Substitutions in a nanobody against a Legionellales peptidase S24/S26 domain protein

The nanobody covered a surface of strands and adjoining loops on the target, a peptidase S24/S26A/S26B/S26C domain-containing protein from a Legionellales bacterium. That surface mixed hydrophobic patches, charged side chains and exposed backbone.

Target sequence: MSDSVNEVPFLALIGNSTVNSAIEYVETSVDVSDNAFAVKAENDAFEPVISKDCTLIVEPNAELKEQSFAVIEHGGKQGIYFVKQNDAQEYIVTSNFVDNQYSKLMDESTIKGMVVQVKRLLDQ

Starting nanobody: QVQLVESGGGSVQAGGSLRLSCAASGSTSLILLSGWFRQAPGKEREGVAALVTLSGNTYYANSVKGRFTVSLDNAKNTVYLQMNSLKPEDTALYYCAASHYDDDGFLEPEQYDYWGQGTQVTVSA

Structure prediction before any mutation:
């Protein structure tokens, strides 16, 4: 069992956060860097894996990998995406599990981090 | 729904090794937590090993650290438990378990939504 317990700050997805009076933290026992942060899932796009109001622990230093979720910024807005590789080993992403429409990851997009934990139970 | 089927159990002498397999089918692409549990007669089910899919972190009960290794083969949707240097006290019914969520407490049975039927491991002196 890992003995480390980290605290990571909650961040709103960029584009809708203009005022912040206090930084909230969440604990995690997975390994994360000092730059890790938490975001709240604001919809049910990825049910049943990510329910609305789940807490996602995001690691900026993690390498992009398939079968994982990433926070990706494009055009100054951030969103949660599921990442796969196509047959040509290119990364493709979708914003939901409903229509499952995948697009190639655009060169001008910025990966803010990979989701390393999905917490259903925030209250500790 | 996820279905889990364990295999690889059996009888061995103390000091021996076994590898348990847990084949998952159904909605397996989004399993974020995999675990192995065991229950000896007259005892409570206890966590043995766990693997957090997204981080790659592994966790072990103190009684098995250094002897057991959990691993995942994504291509086969199969989780393994390599058990080395087996002792009579390792005798138990071993269950694999899985969850779509990887909340903290990775060796706690309450974290797991899906369970296999178990495979018997018997270690003789």
């Amino acid at each position: 069992m890992s003995d480390s317990v980290n605290e990571v700050p909650f961040l709103a997805l960029i584009g809708n956060s203009t005022v912040n009076s206090a930084i909230e933290y969440v604990e995690t026992s997975v390994d994360v860097s000092d730059n890790a942060f938490a975001v709240k899932a604001e919809n049910d796009a990825f049910e049943p894996v990510i329910s609305k109001d789940c807490t996602l622990i995001v690691e900026p230093n993690a390498e992009l990998k398939e079968q994982s979720f990433a926070v990706i910024e494009h055009g100054g807005k951030q969103g949660i995406y599921f990442v796969k590789q196509n047959d040509a080993q290119e990364y493709i992403v979708t914003s939901n599990f409903v229509d499952n429409q995948y697009s190639k990851l655009m060169d001008e997009s910025t990966i803010k981090g990979m989701v390393v934990q999905v917490k259903r139970l925030l209250d500790q | 729904q996820v279905q889990l089927v364990e295999s690889g159990g059996g009888s061995v002498q103390a000091g021996g090794s076994l590898r348990l397999s847990c084949a998952a089918s159904g909605s397996t692409s989004l399993i974020l937590l995999s675990g192995w549990f065991r229950q000896a007669p007259g005892k409570e089910r206890e966590g043995v090993a766990a693997l957090v899919t997204l981080s790659g972190n592994t966790y072990y009960a103190n009684s098995v650290k250094g002897r057991f290794t959990v691993s995942l083969d994504n291509a086969k949707n199969t989780v393994y438990l390599q058990m080395n240097s087996l002792k009579p006290e390792d005798t138990a019914l071993y269950y694999c378990a899985a969850s779509h969520y990887d909340d903290d407490g990775f060796l706690e049975p309450e974290q797991y939504d899906y369970w296999g039927q178990g495979t018997q491991v018997t270690v003789s002196a």

Nothing here was measured: the structures were computed, and each effect on binding was judged from how a predictive model rated the interface. Numbering runs sequentially along each chain and follows no antibody scheme. Every substitution was made in the binder, on the best design at that point, called the parent sequence.

Mutant 1. E108R reversed the charge of a CDR3 residue that had no steady target contact. In predicted binding, it improved on the parent sequence and was carried forward. Arg108 made no steady contact either. Binder Ser55 gained packing on target Val116 while binder Tyr101 lost some contacts, leaving the gain unexplained.

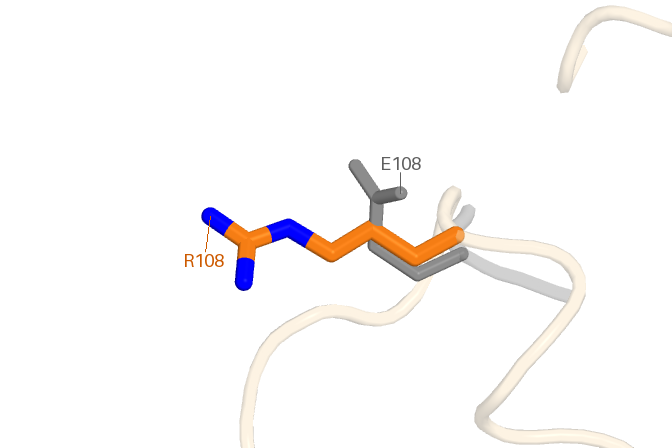
E108R, with no target residue near enough to draw; in all close-ups the old side chain is gray, the new one orange and target residues blue. Dashes in these pictures mark polar contacts in a single prediction; the text goes by what most predictions agree on, which may be fewer bonds.

Mutant 2. F106M replaced a CDR3 ring that packed on target Val30. Carrying it, the nanobody was predicted to bind far more weakly than the parent sequence. It could not be placed reliably on the target. Methionine is also hydrophobic, so the ring's flat, rigid shape may have mattered.

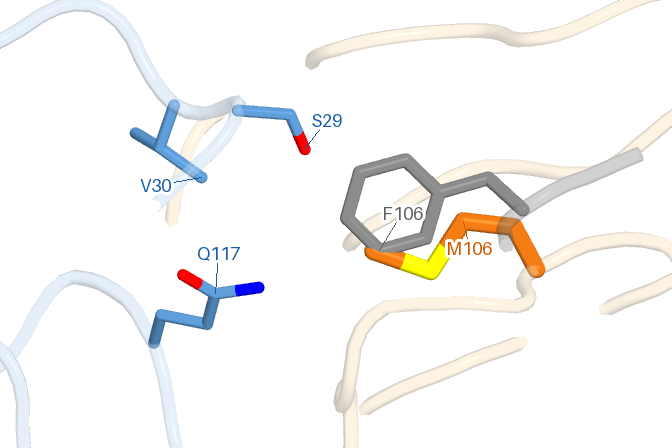
F106M with target Ser29, Val30 and Gln117.

Mutant 3. D104G removed a CDR3 carboxylate that formed a salt bridge with target Lys119 and hydrogen bonds to target Gln117 and the Ser29 backbone. Following this substitution, the modelled complex was far less stable, and its arrangement was uncertain. Glycine probably both gave up these bonds and loosened the loop.

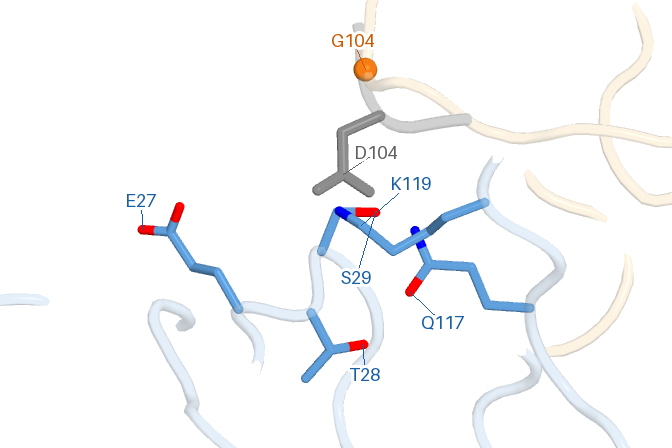
D104G with target Thr28, Ser29, Gln117 and Lys119.

Mutant 4. T53Y changed a CDR2 residue that grazed target Lys65, and D102S changed a CDR3 residue that packed on target Gln117 and hydrogen-bonded to it and to Val118. The pair was a predicted improvement over the parent sequence, and both were kept. Tyr53 still only brushed the target. Ser102 kept the hydrogen bonds and added one between its backbone and that of target Val118, while binder Tyr101 regained contacts with target Val49, Ser51 and Cys54. The loop may have settled better against the strand, but neither substitution was tested alone.

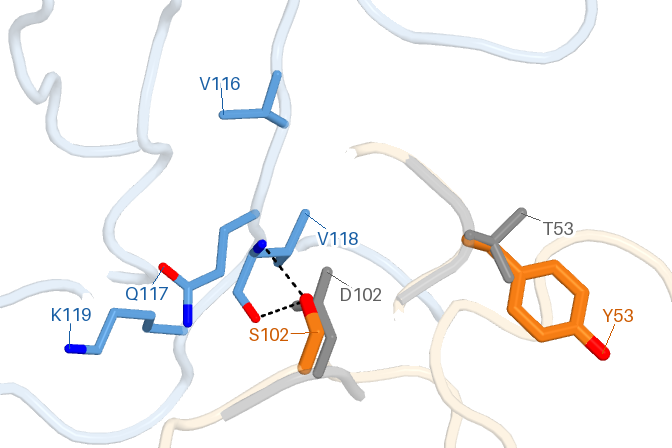
D102S, made with T53Y, beside target Val116, Gln117, Val118 and Lys119.

Mutant 5. N57W replaced a CDR2 residue that packed on target Val30 and Asp31 and hydrogen-bonded to the latter; S99W replaced a CDR3 residue at the fringe of target Arg120. With both, the nanobody was expected to bind far more weakly than the parent sequence. No dependable binding mode emerged. Either tryptophan may have been too bulky.

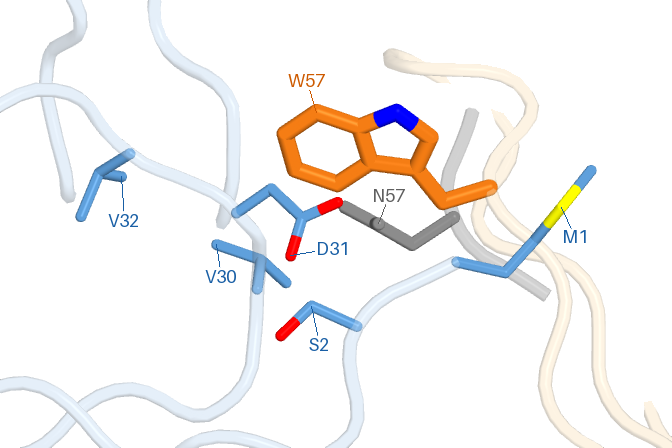
N57W, superposed on the parent pose, with target Val30, Asp31 and Val32.

Mutant 6. Y101Q replaced a CDR3 ring that packed on target Val49, Cys54, Val118 and Arg120 and hydrogen-bonded to Ser51 and the Pro48 backbone. D104Y accompanied it, removing the carboxylate paired with target Lys119. The computed complex was less stable, and the parent sequence stayed. Gln101 bonded to target Ser51 and the Val49 backbone but packed only on Arg120, and Tyr104 merely rested on target Ser29. Binder Asp103 took up a salt bridge with target Lys119, perhaps cushioning a loss that could have come from either substitution.

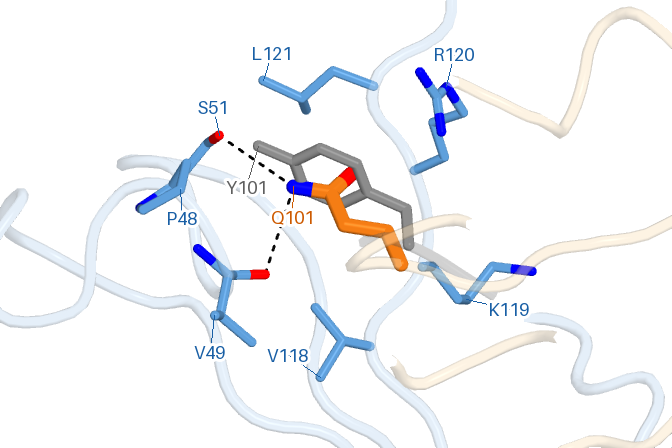
Y101Q with target Pro48, Val49, Ser51, Val118 and Arg120.

Mutant 7. Y101I put a branched aliphatic side chain in place of the same tyrosine, with its packing and hydrogen bonds. For predicted binding, this was a large step backward from the parent sequence. The model found no convincing placement. Isoleucine presumably could neither match the ring's reach nor bond to target Pro48 and Ser51.

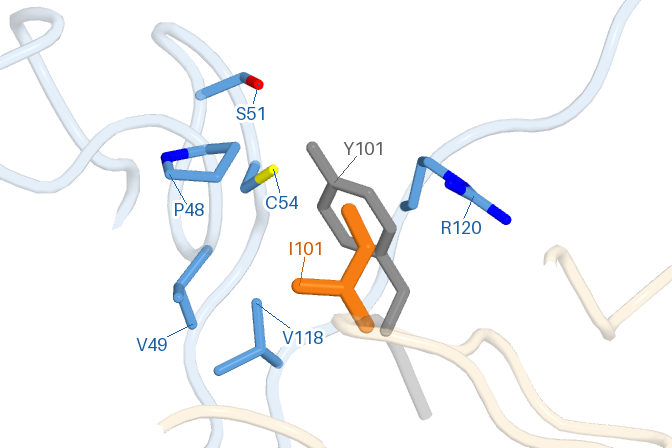
Y101I with target Pro48, Val49, Ser51, Cys54, Val118 and Arg120.

Mutant 8. T28S trimmed a methyl group from a CDR1 residue with no steady target contact. Carrying it, the nanobody was predicted to bind more strongly, and it became the parent sequence. Binder Ser28 also stayed clear of the target, so the contacts offered no explanation.

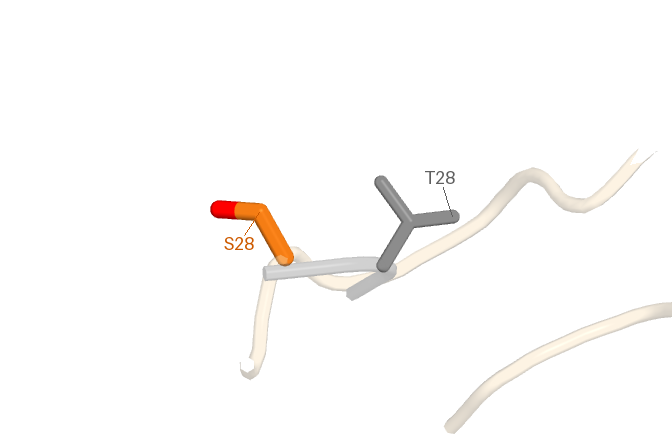
T28S in the superposed designs, with no target residue near enough to draw.

Mutant 9. S55P replaced a CDR2 serine that packed on target Val30 and Val116. Afterward, the modelled complex was far less stable than with the parent sequence. Pro55 touched both valines, but binder Leu30, Leu32 and Val52 lost packing on target Phe82, Val49 and Val30, respectively. Proline's constrained backbone may have shifted how the loops sat.

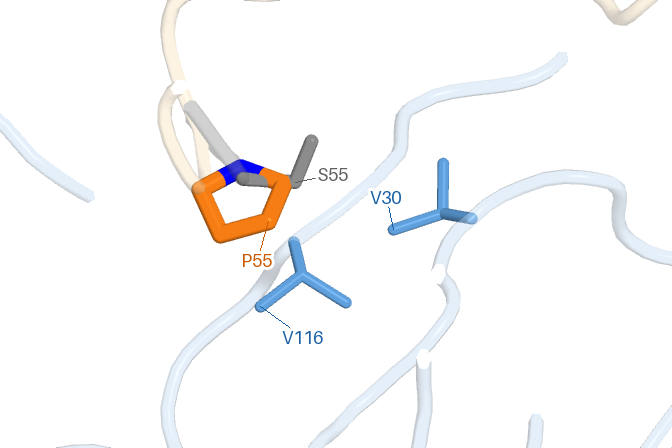
S55P with target Val30 and Val116.

Mutant 10. S29Y enlarged a CDR1 residue that packed on target Pro48, and F106N replaced the ring on target Val30. In predicted binding, the pair fell far behind the parent sequence. Binder Tyr29 still packed on target Pro48, whereas Asn106 had no steady contact. Losing the ring was a plausible cause, given mutant 2, though S29Y may have contributed.

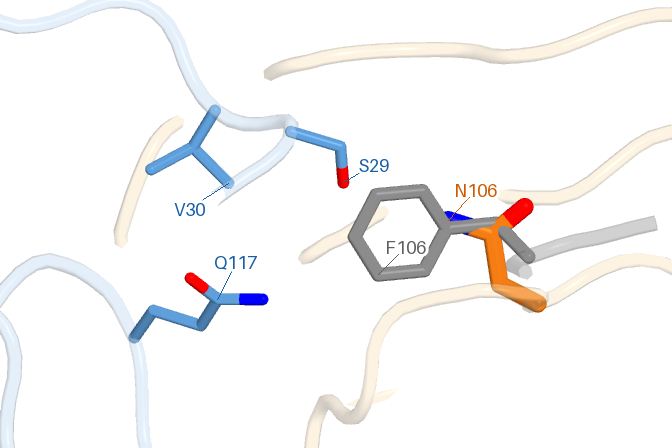
F106N with target Ser29, Val30 and Gln117.

Mutant 11. Y101F removed the hydroxyl from the tyrosine that bonded to target Pro48 and Ser51, while F106L replaced the ring on target Val30. This mutant was expected to bind far more weakly than the parent sequence. Phe101 kept its packing on target Cys54, Val118 and Arg120 but lost both hydrogen bonds, and Leu106 made no steady contact. Either loss could have been responsible.

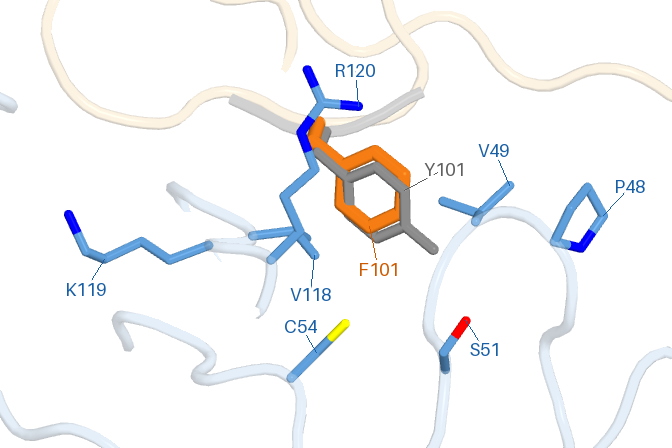
Y101F with target Pro48, Ser51, Cys54, Val118 and Arg120.

Mutant 12. H100Q changed a CDR3 residue that lightly touched target Pro48 and Val49. Following it, the computed complex was less stable than with the parent sequence. Gln100 gained a hydrogen bond to the target Pro48 backbone, but binder Leu30 left target Phe69 and Phe82 for Pro48, and binder Leu32 lost target Val49. The new bond apparently did not repay the lost hydrophobic packing.

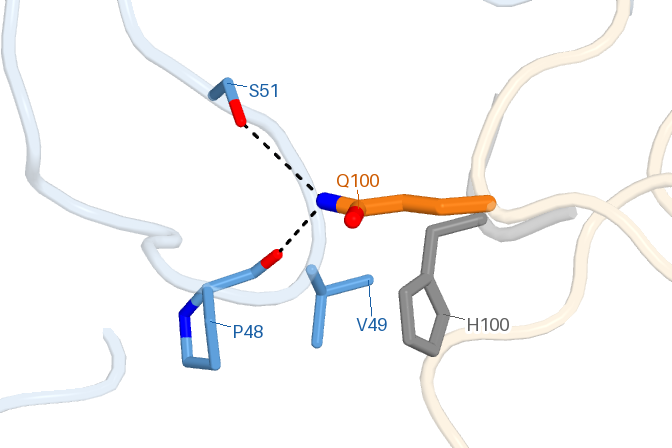
H100Q with target Pro48, Val49 and Ser51.

Mutant 13. Y59F removed the hydroxyl from a CDR2 tyrosine that hydrogen-bonded to the target Ser29 backbone. In predicted binding, it was neither a clear gain nor a clear loss, and the parent sequence stayed. Phe59 packed on target Ser29 instead, suggesting that the bond added little or that packing made up for it.

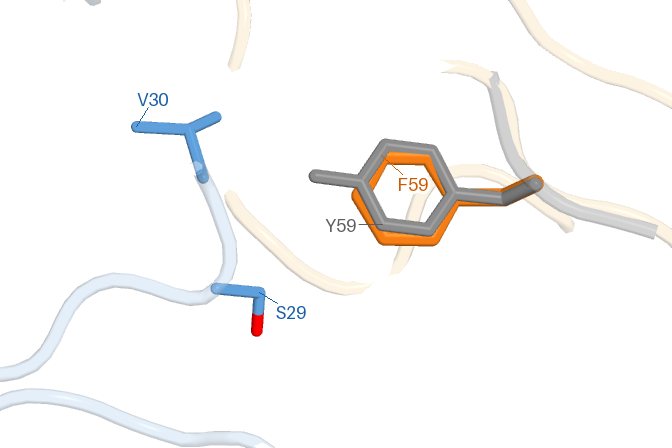
Y59F with target Ser29 and Val30.

Mutant 14. F106H put a smaller, polar ring in place of the one on target Val30. Carrying it, the nanobody was predicted to be a weaker binder than the parent sequence. His106 hydrogen-bonded to target Ser29 but no longer packed on Val30. The drop was milder than with methionine, hinting that both ring shape and hydrophobicity counted.

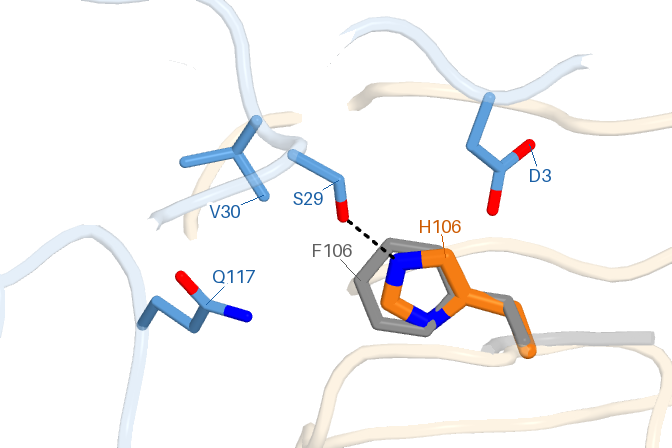
F106H with target Ser29, Val30 and Gln117.

Mutant 15. N57S shortened the CDR2 residue that hydrogen-bonded to the side chain and backbone of target Asp31. Following it, the modelled complex was less stable than with the parent sequence. Ser57 only grazed target Val30, and binder Val52 and Ser55 lost their packing there. Serine was probably too short to reach the aspartate and steady the loop.

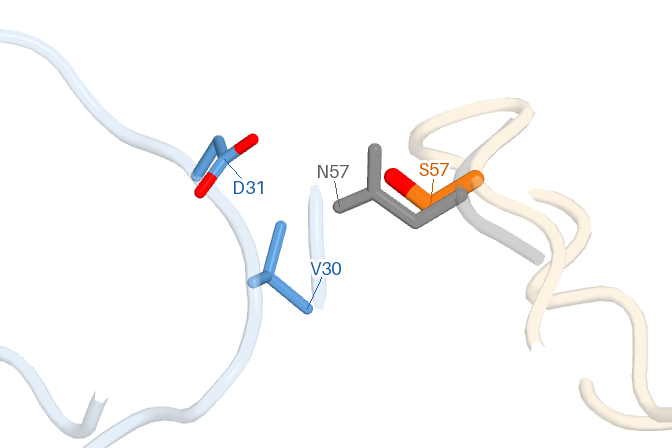
N57S with target Val30 and Asp31.

The best design was mutant 8, carrying T28S, T53Y, D102S and E108R. Its interface was modelled with confidence, and its predicted binding was far better than that of the starting nanobody.

Final nanobody: QVQLVESGGGSVQAGGSLRLSCAASGSSSLILLSGWFRQAPGKEREGVAALVYLSGNTYYANSVKGRFTVSLDNAKNTVYLQMNSLKPEDTALYYCAASHYSDDGFLRPEQYDYWGQGTQVTVSA

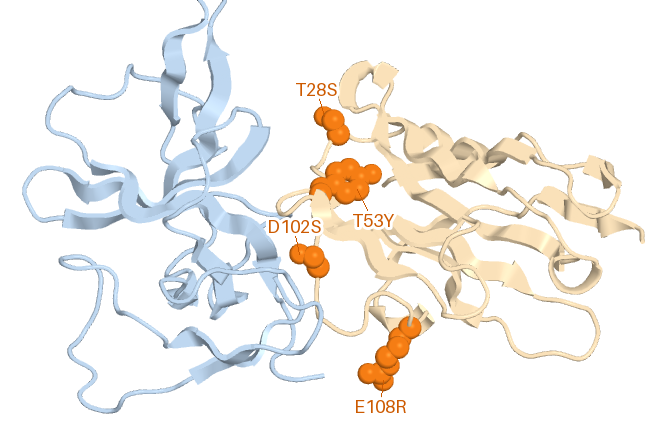
The final complex, with the target pale blue, the binder pale orange and side chains that differ from the start as orange spheres.

The predictions favored a CDR3 with tyrosine at 101, packing on target Cys54, Val118 and Arg120 while bonding to Pro48 and Ser51. They also favored aspartate at 104 facing target Lys119 and phenylalanine at 106 on target Val30. Binder Ser102 paired with the target strand at Gln117 and Val118. In CDR2, asparagine at 57 suited target Asp31, and the hydroxyl at 59 was dispensable.

Binder Leu30, Leu32 and Leu54 covered hydrophobic patches, and binder Asp103 and Asp113 formed salt bridges with target Arg120, though none of these was varied. The predictions argued against proline at binder position 55, glycine at 104, tryptophans at 57 and 99 together, replacing the rings at 101 or 106, and trading hydrophobic packing for a new hydrogen bond.